Engineer: The target is a JAB1/MPN/MOV34 metalloenzyme domain-containing protein from Archaea.
Target sequence: MRTWSTTRSASTRRGRRRRSPRVRLENSGNSCSVDGAMFEVYFDSAAMAKAEGHFRQAAAKRMEAIGFFLGSVHSWKGEKFVRATDYVTAENDSTSVSVRFATGAFPRLAERITGKGLIVAWAHSHPGFGAFMSETDVRTHESCFDGEYNYALVIDPVRGEKKVFKVDGGEVREASFAVVEKRK
Starting binder: MEYEEKFKKIPYQEEQMQDVENDPEFNKFLKTFIKKFKKQGFSDEEIEEQLKNFRMLAQFMYFFYDDKFEKQ

In silico complex, binder last:
């Protein structure tokens, strides 16, 4: 393990559990046919709930919303995956982002993400239009979130649909994901 | 002169202008952050990981945020 797979996410008991914790699997029918259900992205349920709540509140105001998932990169049996353990939104009493670093949202957002790991996914909403990546979304992903560990989450809070995407070389694919509930 | 020649694509210039790493205020922010974190004893690797986050955020907020939220 390198410095990148840090963390205390010491995978405790691979496959030894008699009774698994409650794992809410959403949109994982993308073929995970491997025993043990390896997914590309694992969202903590609390982080996903924050994003969903934020997007529903924005949709009630007929607005799109955006935020970022923080987490870490892991490796298991030579396969990489990411955990998304926190969600931070850009929403605030914001001025235009063209009001850059002296008064704007960037310094406050930068402070909020410090110490929470890497941005592993950006997330935005498509209220009523379905969960997909538009051409603009693809360009945004490629220009801003172009690392091997970066994913895009799109939620339509009106239709109740969510999908995770990966962009590689301009081509969009769905990525498998799970929502993990740790302590209900 | 033809209008179309004036609008021929100049991808190199457009890509160069859309790179936050060329923004002086962003670079000043980074320098201040690095000094602060070094004083607090963070390693160069820990600092570099945060700089990756900041580049992603700043790139998005500088060049893509207004398109996503103002156009709606």
């Amino acid at each position: 393990m390198r410095t990148w797979s840090t963390t205390r996410s010491a995978s405790t008991r691979r496959g030894r559990r008699r009774r698994s914790p409650r794992v809410r699997l959403e949109n994982s029918g993308n073929s995970c046919s491997v025993d043990g259900a390896m997914f590309e992205v694992y969202f903590d349920s609390a982080a996903m709930a924050k994003a969903e709540g934020h997007f529903r509140q924005a949709a009630a105001k007929r607005m799109e919303a955006i935020g970022f998932f923080l987490g870490s990169v892991h490796s298991w049996k030579g396969e990489k995956f990411v955990r998304a353990t926190d969600y931070v939104t850009a929403e605030n009493d914001s001025t235009s982002v063209s009001v850059r670093f002296a008064t704007g949202a960037f310094p406050r957002l930068a402070e909020r993400i410090t110490g929470k790991g890497l941005i592993v996914a950006w997330a935005h909403s498509h209220p009523g239009f379905g969960a997909f990546m538009s051409e603009t979304d693809v360009r945004t992903h490629e220009s801003c979130f172009d690392g091997e560990y970066n994913y895009a989450l799109v939620i339509d809070p009106v239709r109740g649909e969510k999908k995770v995407f990966k962009v590689d070389g301009g081509e969009v694919r769905e990525a498998s994901f799970a929502v993990v509930e740790k302590r209900k | 002169m033809e209008y179309e020649e004036k609008f021929k694509k100049i991808p190199y210039q457009e890509e160069q202008m859309q790179d936050v790493e060329n923004d002086p205020e962003f670079n000043k922010f980074l320098k201040t952050f690095i000094k602060k974190f070094k004083k607090q004893g963070f390693s160069d690797e820990e600092i570099e990981e945060q700089l990756k986050n900041f580049r992603m955020l700043a790139q998005f907020m500088y060049f893509f945020y207004d398109d996503k939220f103002e156009k709606q």
Structures and outcomes alike here are computed by a model; none has been measured in an experiment.

Engineer: Is the binder with E49Y + A58N + Y65F predicted to be weaker or stronger?

Analyst: Weaker, and by a large margin in the predictions, so the starting binder remains the best design so far. All three positions sit on the binder's helix 2. Y49 still packs against the target's L118, as E49 did. N58 keeps A58's contact with target F106 and adds a hydrogen bond to R100, while F65 trades a faint touch on V97 for one on T95. The pose shifts, and F54 loses F106 while M61 loses A105. Polar N58 may suit this greasy patch poorly, but the mutations came together and none can be singled out.

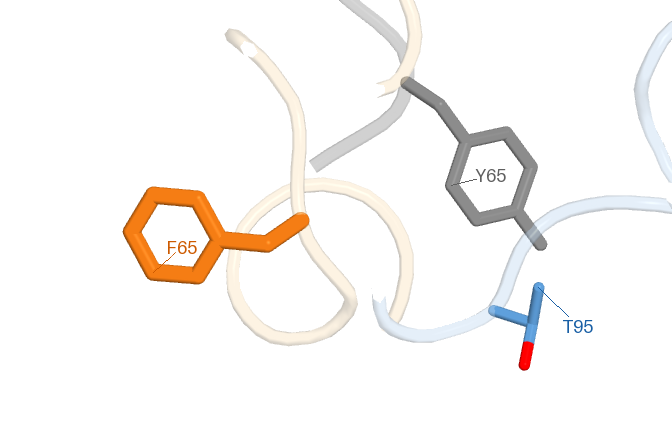
Close-up of Y65F near target T95, with the old binder laid onto the new pose; the old side chain is gray, the new one orange and the target blue. These views use one predicted model apiece and draw its polar contacts as dashes; the text goes by what most predictions agree on, which may be fewer bonds.

Engineer: Is it true that Q50L + D66E + F69I would leave predicted binding unaffected?

Analyst: No, predicted binding drops, and the mutant is not kept. L50 packs on the target's T114 just as Q50 did, and position 66 has no steady contact either way. The clearest change is in the loop after helix 2: F69 packs on target E64 and I66, and I69 holds neither. Isoleucine's smaller, non-aromatic side chain probably covers less there. K68 also loses its salt bridge with target D137.

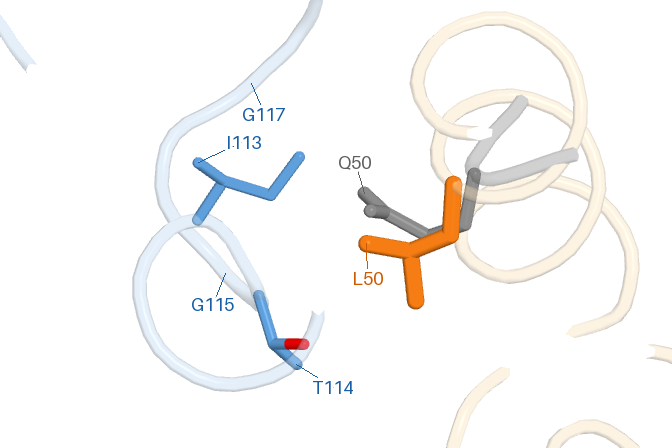
Close-up of Q50L beside target I113, T114, G115 and G117.

Engineer: With F26M + Q50T + M61E, would the binder be expected to hold the target more firmly?

Analyst: No, far less firmly in the model, and the best design so far stands. On helix 1, F26 packs on the target's F106, whereas M26 only grazes A102. On helix 2, T50 keeps T114, adds I113 and gains a hydrogen bond to T114. E61 gives up A105, F106 and L109 for a salt bridge with R100 and hydrogen bonds to the backbone of R100 and F101. The new polar contacts apparently don't repay the lost greasy ones.

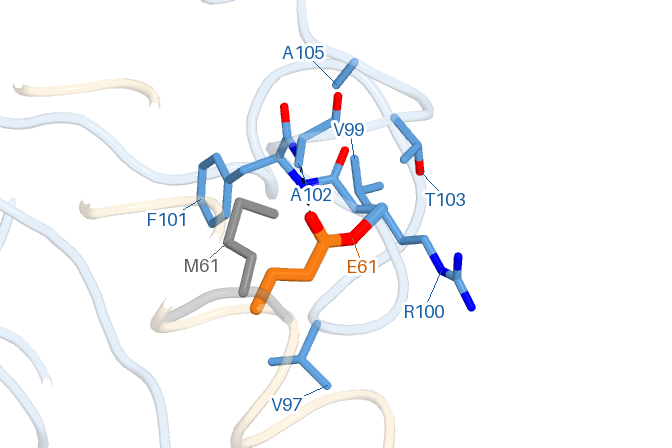
Close-up of M61E among target V97, V99, R100, F101, A102, T103 and A105.

Engineer: In the computational model, does F54H + M61Y + D66S tighten or loosen the complex?

Analyst: It loosens the complex severely: the model no longer settles on a dependable way to dock, so there are no new contacts to read. The best design so far keeps F54, which packs on the target's F106, A110 and I113, and M61, which packs on A105, F106 and L109. D66 has no steady contact to lose. Histidine is more polar than phenylalanine, a plausible handicap in so greasy a pocket, though M61Y could share the blame.

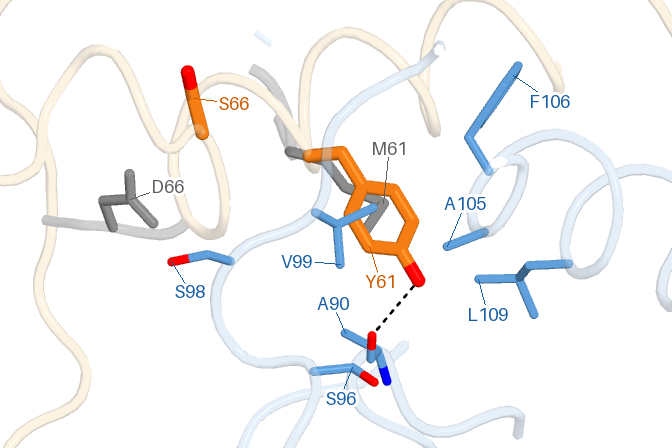
Close-up of M61Y and D66S with target A90, S96, S98, V99, A105, F106 and L109.

Engineer: How does F37L + A58M + Q72E alter the way the binder is predicted to recognise the target?

Analyst: Predicted recognition is essentially unchanged, so nothing is carried forward. On helix 1, L37 merely grazes the target's T114, where F37 packs on it. M58 still packs on F106, as A58 does. At the chain's end, E72 loses Q72's faint touch on E64. Elsewhere F33 picks up A110 and E111, and K36 forms a salt bridge with E111, but F64 loses S143 and C144. These gains and losses may roughly cancel.

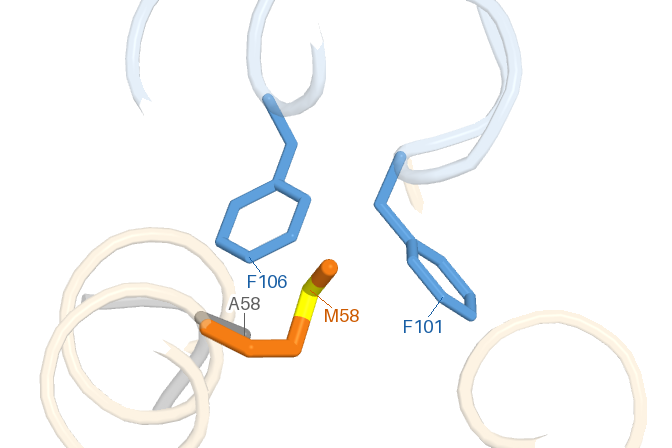
Close-up of A58M beside target F101 and F106.

Engineer: What is the net predicted effect of N53L + A58V + Q59M on binding?

Analyst: A large net loss, again without a trustworthy docked pose, and the best design so far is unchanged. In helix 2 of that design, N53 packs on the target's I113, L118 and I119, and its side chain hydrogen-bonds to the backbone of G117 and I119. A58 packs on F106, and Q59 on C144. Leucine cannot make N53's hydrogen bonds, which is a likely cost, but A58V and Q59M changed alongside it.

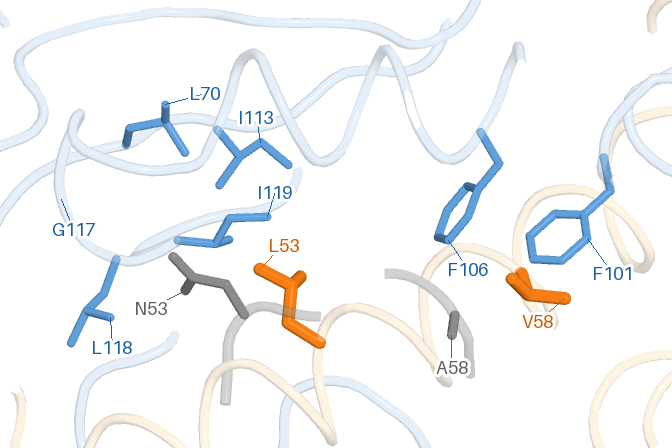
Close-up of N53L and A58V among target L70, F101, F106, I113, G117, L118 and I119.

Engineer: Weaker or stronger, by prediction: the binder with F26A + F54L + E70N?

Analyst: Weaker, so it is set aside. A26 packs on the target's F101 rather than F106. L54 keeps F106 and A110 but loses I113. Position 70, in the loop, has no steady contact before or after. F33 gains A110 and F42 gains T114, yet the total still falls. Two aromatic side chains have become smaller, which probably leaves the greasy surface less well filled.

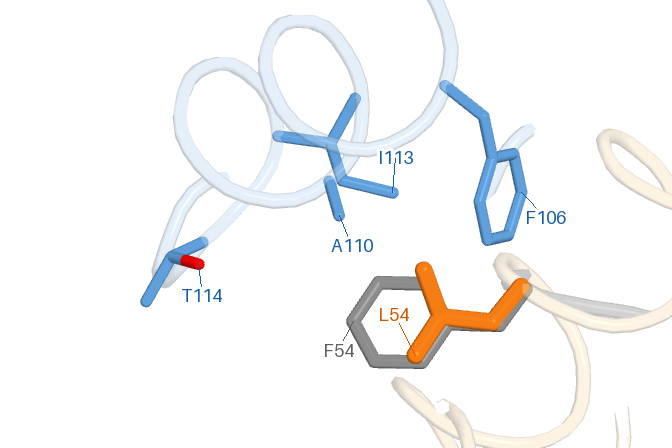
Close-up of F54L beside target F106, A110, I113 and T114.

Engineer: Would M56L + A58V + F60L leave predicted binding unaffected?

Analyst: No, it drops a long way, with no reliable pose, and the best design so far stays put. There, M56 packs on the target's I119 and F145, A58 on F106, and F60 on I66, F68, T140, C144 and F145. All three replacements are greasy too, so the old contacts don't explain so large a fall.

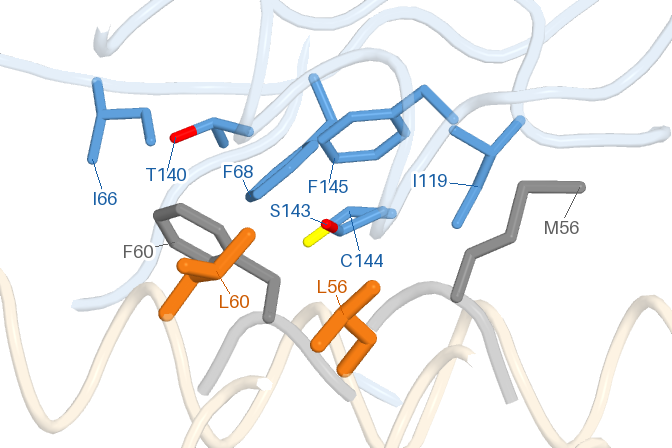
Close-up of F60L and M56L with target I66, F68, I119, T140, S143, C144 and F145.

Engineer: Would F26Y + E49I + F63L be expected to hold the target more firmly?

Analyst: Yes, more firmly in the predictions, and all three mutations are carried into the best design so far. Y26 keeps the target's F106 and adds F101. I49 keeps L118 and adds G117. L63 now grazes S143 and C144, where F63 had no steady contact. The pose shifts, bringing V20 and D23 onto F101. Compact, uncharged isoleucine probably suits L118 better than glutamate does, though its share of the gain is not isolated.

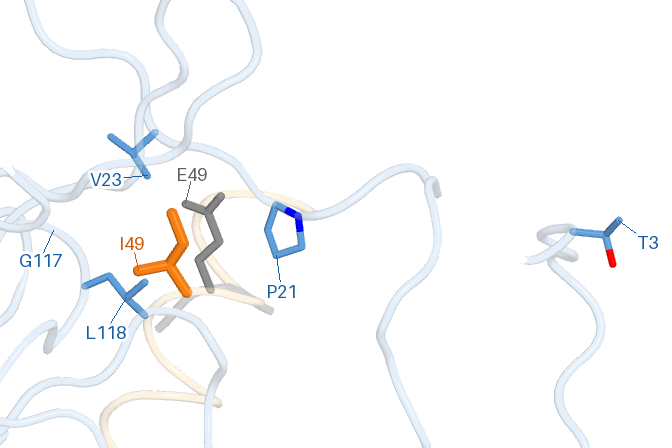
Close-up of E49I with target T3, P21, V23, G117 and L118.

Engineer: Does E45K + F54Y + R55T tighten or loosen the modelled complex?

Analyst: It loosens the complex, and the mutant is dropped. Y54 keeps the target's A110 and I113 and gains a hydrogen bond to T114, but loses F106. Position 45 has no steady contact either way, and T55 loses R55's faint touch on S143. F7 gains A59, R62 and M63 without rescuing the result. Tyrosine's added polar group may sit awkwardly among greasy neighbours.

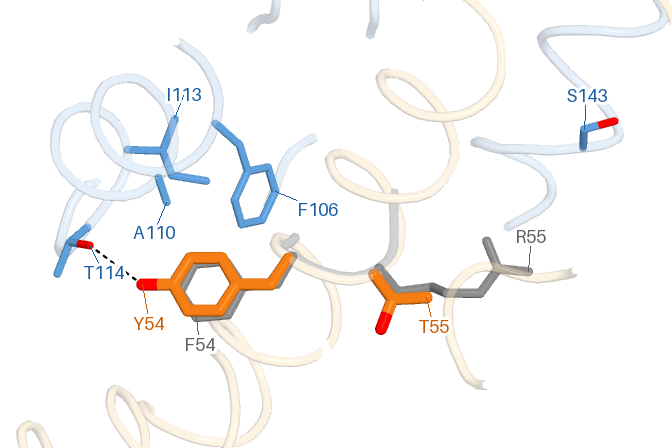
Close-up of F54Y and R55T with target F106, A110, I113, T114 and S143.

Engineer: How does M56Q + F60L + M61F alter predicted recognition?

Analyst: It is about the same, so the best design so far stays. Q56 keeps the target's F145, swaps I119 and Y149 for C144, and hydrogen-bonds to N150. L60 retains F68 and C144 but loses I66, T140 and F145. F61 keeps F106 and gains A105 and L109, giving up M61's packing on R100 and its backbone hydrogen bond there. The exchanges seem to balance.

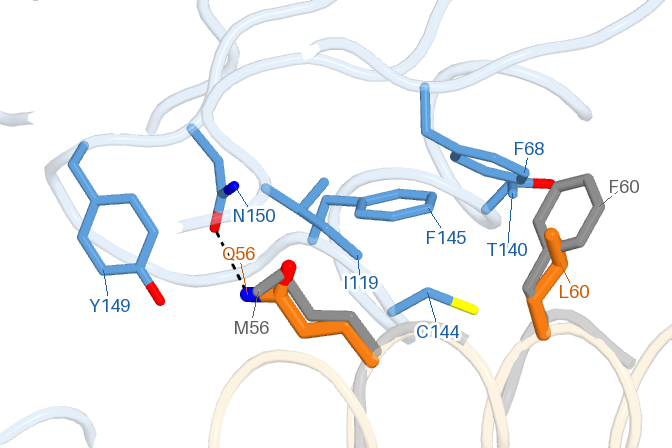
Close-up of M56Q and F60L with target F68, I119, T140, C144, F145, Y149 and N150.

Engineer: What is the net predicted effect of E5A + F33Y + Q59M?

Analyst: No net effect to speak of, and no change is kept. A5 gains only a faint touch on the target's E64, Y33 grazes T114 just as F33 does, and M59 packs on C144 like Q59. With the contacts so little altered, a level result is unsurprising.

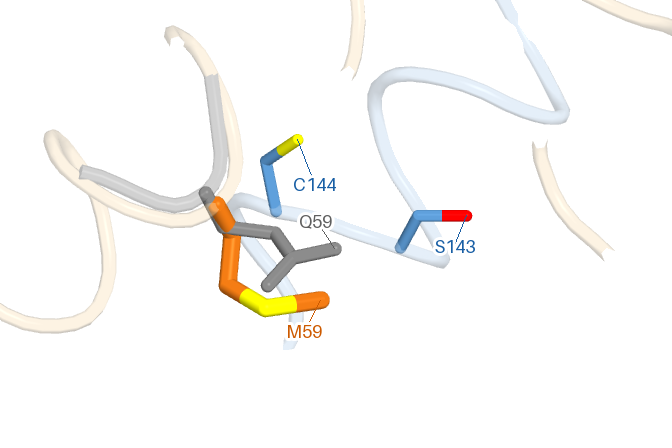
Close-up of Q59M beside target S143 and C144.

Engineer: Is the binder with K52V + F60L + K68Y predicted to be weaker or stronger?

Analyst: Stronger, and all three mutations join the best design so far. V52 keeps K52's packing on the target's L118. L60 keeps F68, C144 and F145 but loses I66 and T140. K68 only grazes E64 and I66, whereas Y68 packs on I66, W122, H124 and T140 and hydrogen-bonds to D137 and T140. K71 also gains a salt bridge with E64. Tyrosine pairs an aromatic ring with a polar group, which probably suits this mixed patch, though the trio was not separated.

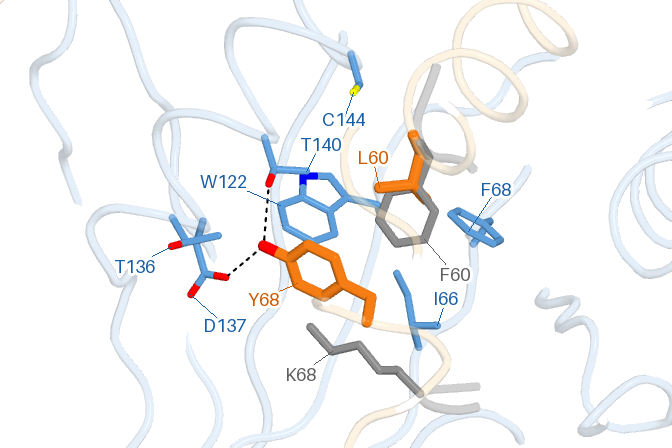
Close-up of F60L and K68Y with target I66, F68, W122, T136, D137, T140 and C144.

Engineer: Would Q13S + M17L + Q59N leave predicted binding unaffected?

Analyst: No, it drops, and the mutant is discarded. S13 has no steady contact, like Q13. L17, in the loop before helix 1, newly packs on the target's S143, and N59 keeps C144. The pose shifts: F64 loses R139 and C144, and D67 loses T136. Those losses may outweigh new contacts from Y3, Y12 and Y65, but no single mutation can be blamed.

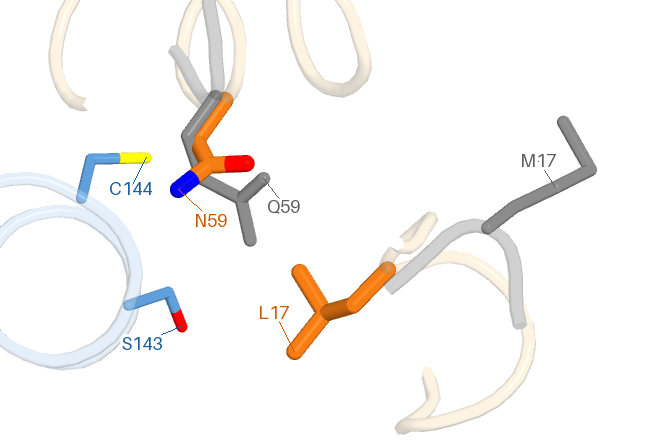
Close-up of Q59N and M17L beside target S143 and C144.

Engineer: Would E14V + M17L + F33S be expected to hold the target more firmly?

Analyst: No, about as firmly as before, so the best design so far is retained. V14 and L17 have no steady contact, like the residues they replace, and S33 loses F33's faint touch on the target's T114. The modelled pose is different, however, and these contacts don't explain why the prediction holds level.

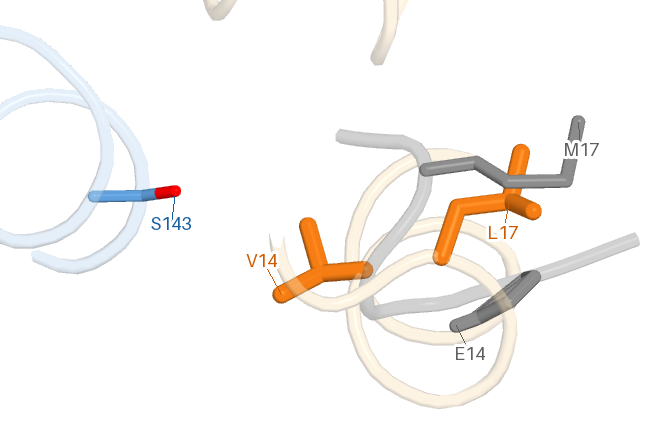
Close-up of M17L and E14V near target S143, with the old binder laid onto the new pose.

Engineer: Which design ends up best overall?

Analyst: The one carrying F26Y + E49I + F63L + K52V + F60L + K68Y, predicted to be better than the starting binder.
Final binder: MEYEEKFKKIPYQEEQMQDVENDPEYNKFLKTFIKKFKKQGFSDEEIEIQLVNFRMLAQLMYLFYDDYFEKQ

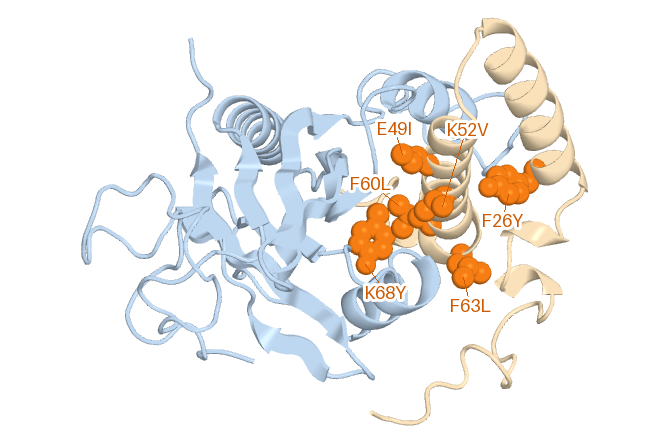
The whole final complex, with the target pale blue, the binder pale orange and the side chains that differ from the start as orange spheres.

Engineer: What does this target want from a binder?

Analyst: The predictions favor a greasy helix 2 laid against the target's F106, A110, I113 and I119, with helix 1 supporting it. F54 and L57 sit at the centre; histidine, leucine and tyrosine at 54 all came in weaker mutants. Position 61 favors a greasy side chain: methionine stays, phenylalanine came in a neutral trio, and glutamate and tyrosine in much weaker ones. Position 26 favors an aromatic, with tyrosine in the final design. N53 is best kept for its hydrogen bonds to the backbone of G117 and I119.

Near L118, compact isoleucine at 49 and valine at 52 are favored. At the other end, Y68 offers both packing and hydrogen bonds. Leucine at 60 is less certain, having appeared in losing, neutral and winning trios. What to avoid is polar or charged groups facing the greasy centre, and valine at 58, present in two mutants that lost their pose. Because mutations always came in threes, each of these lessons is a lead rather than a proof.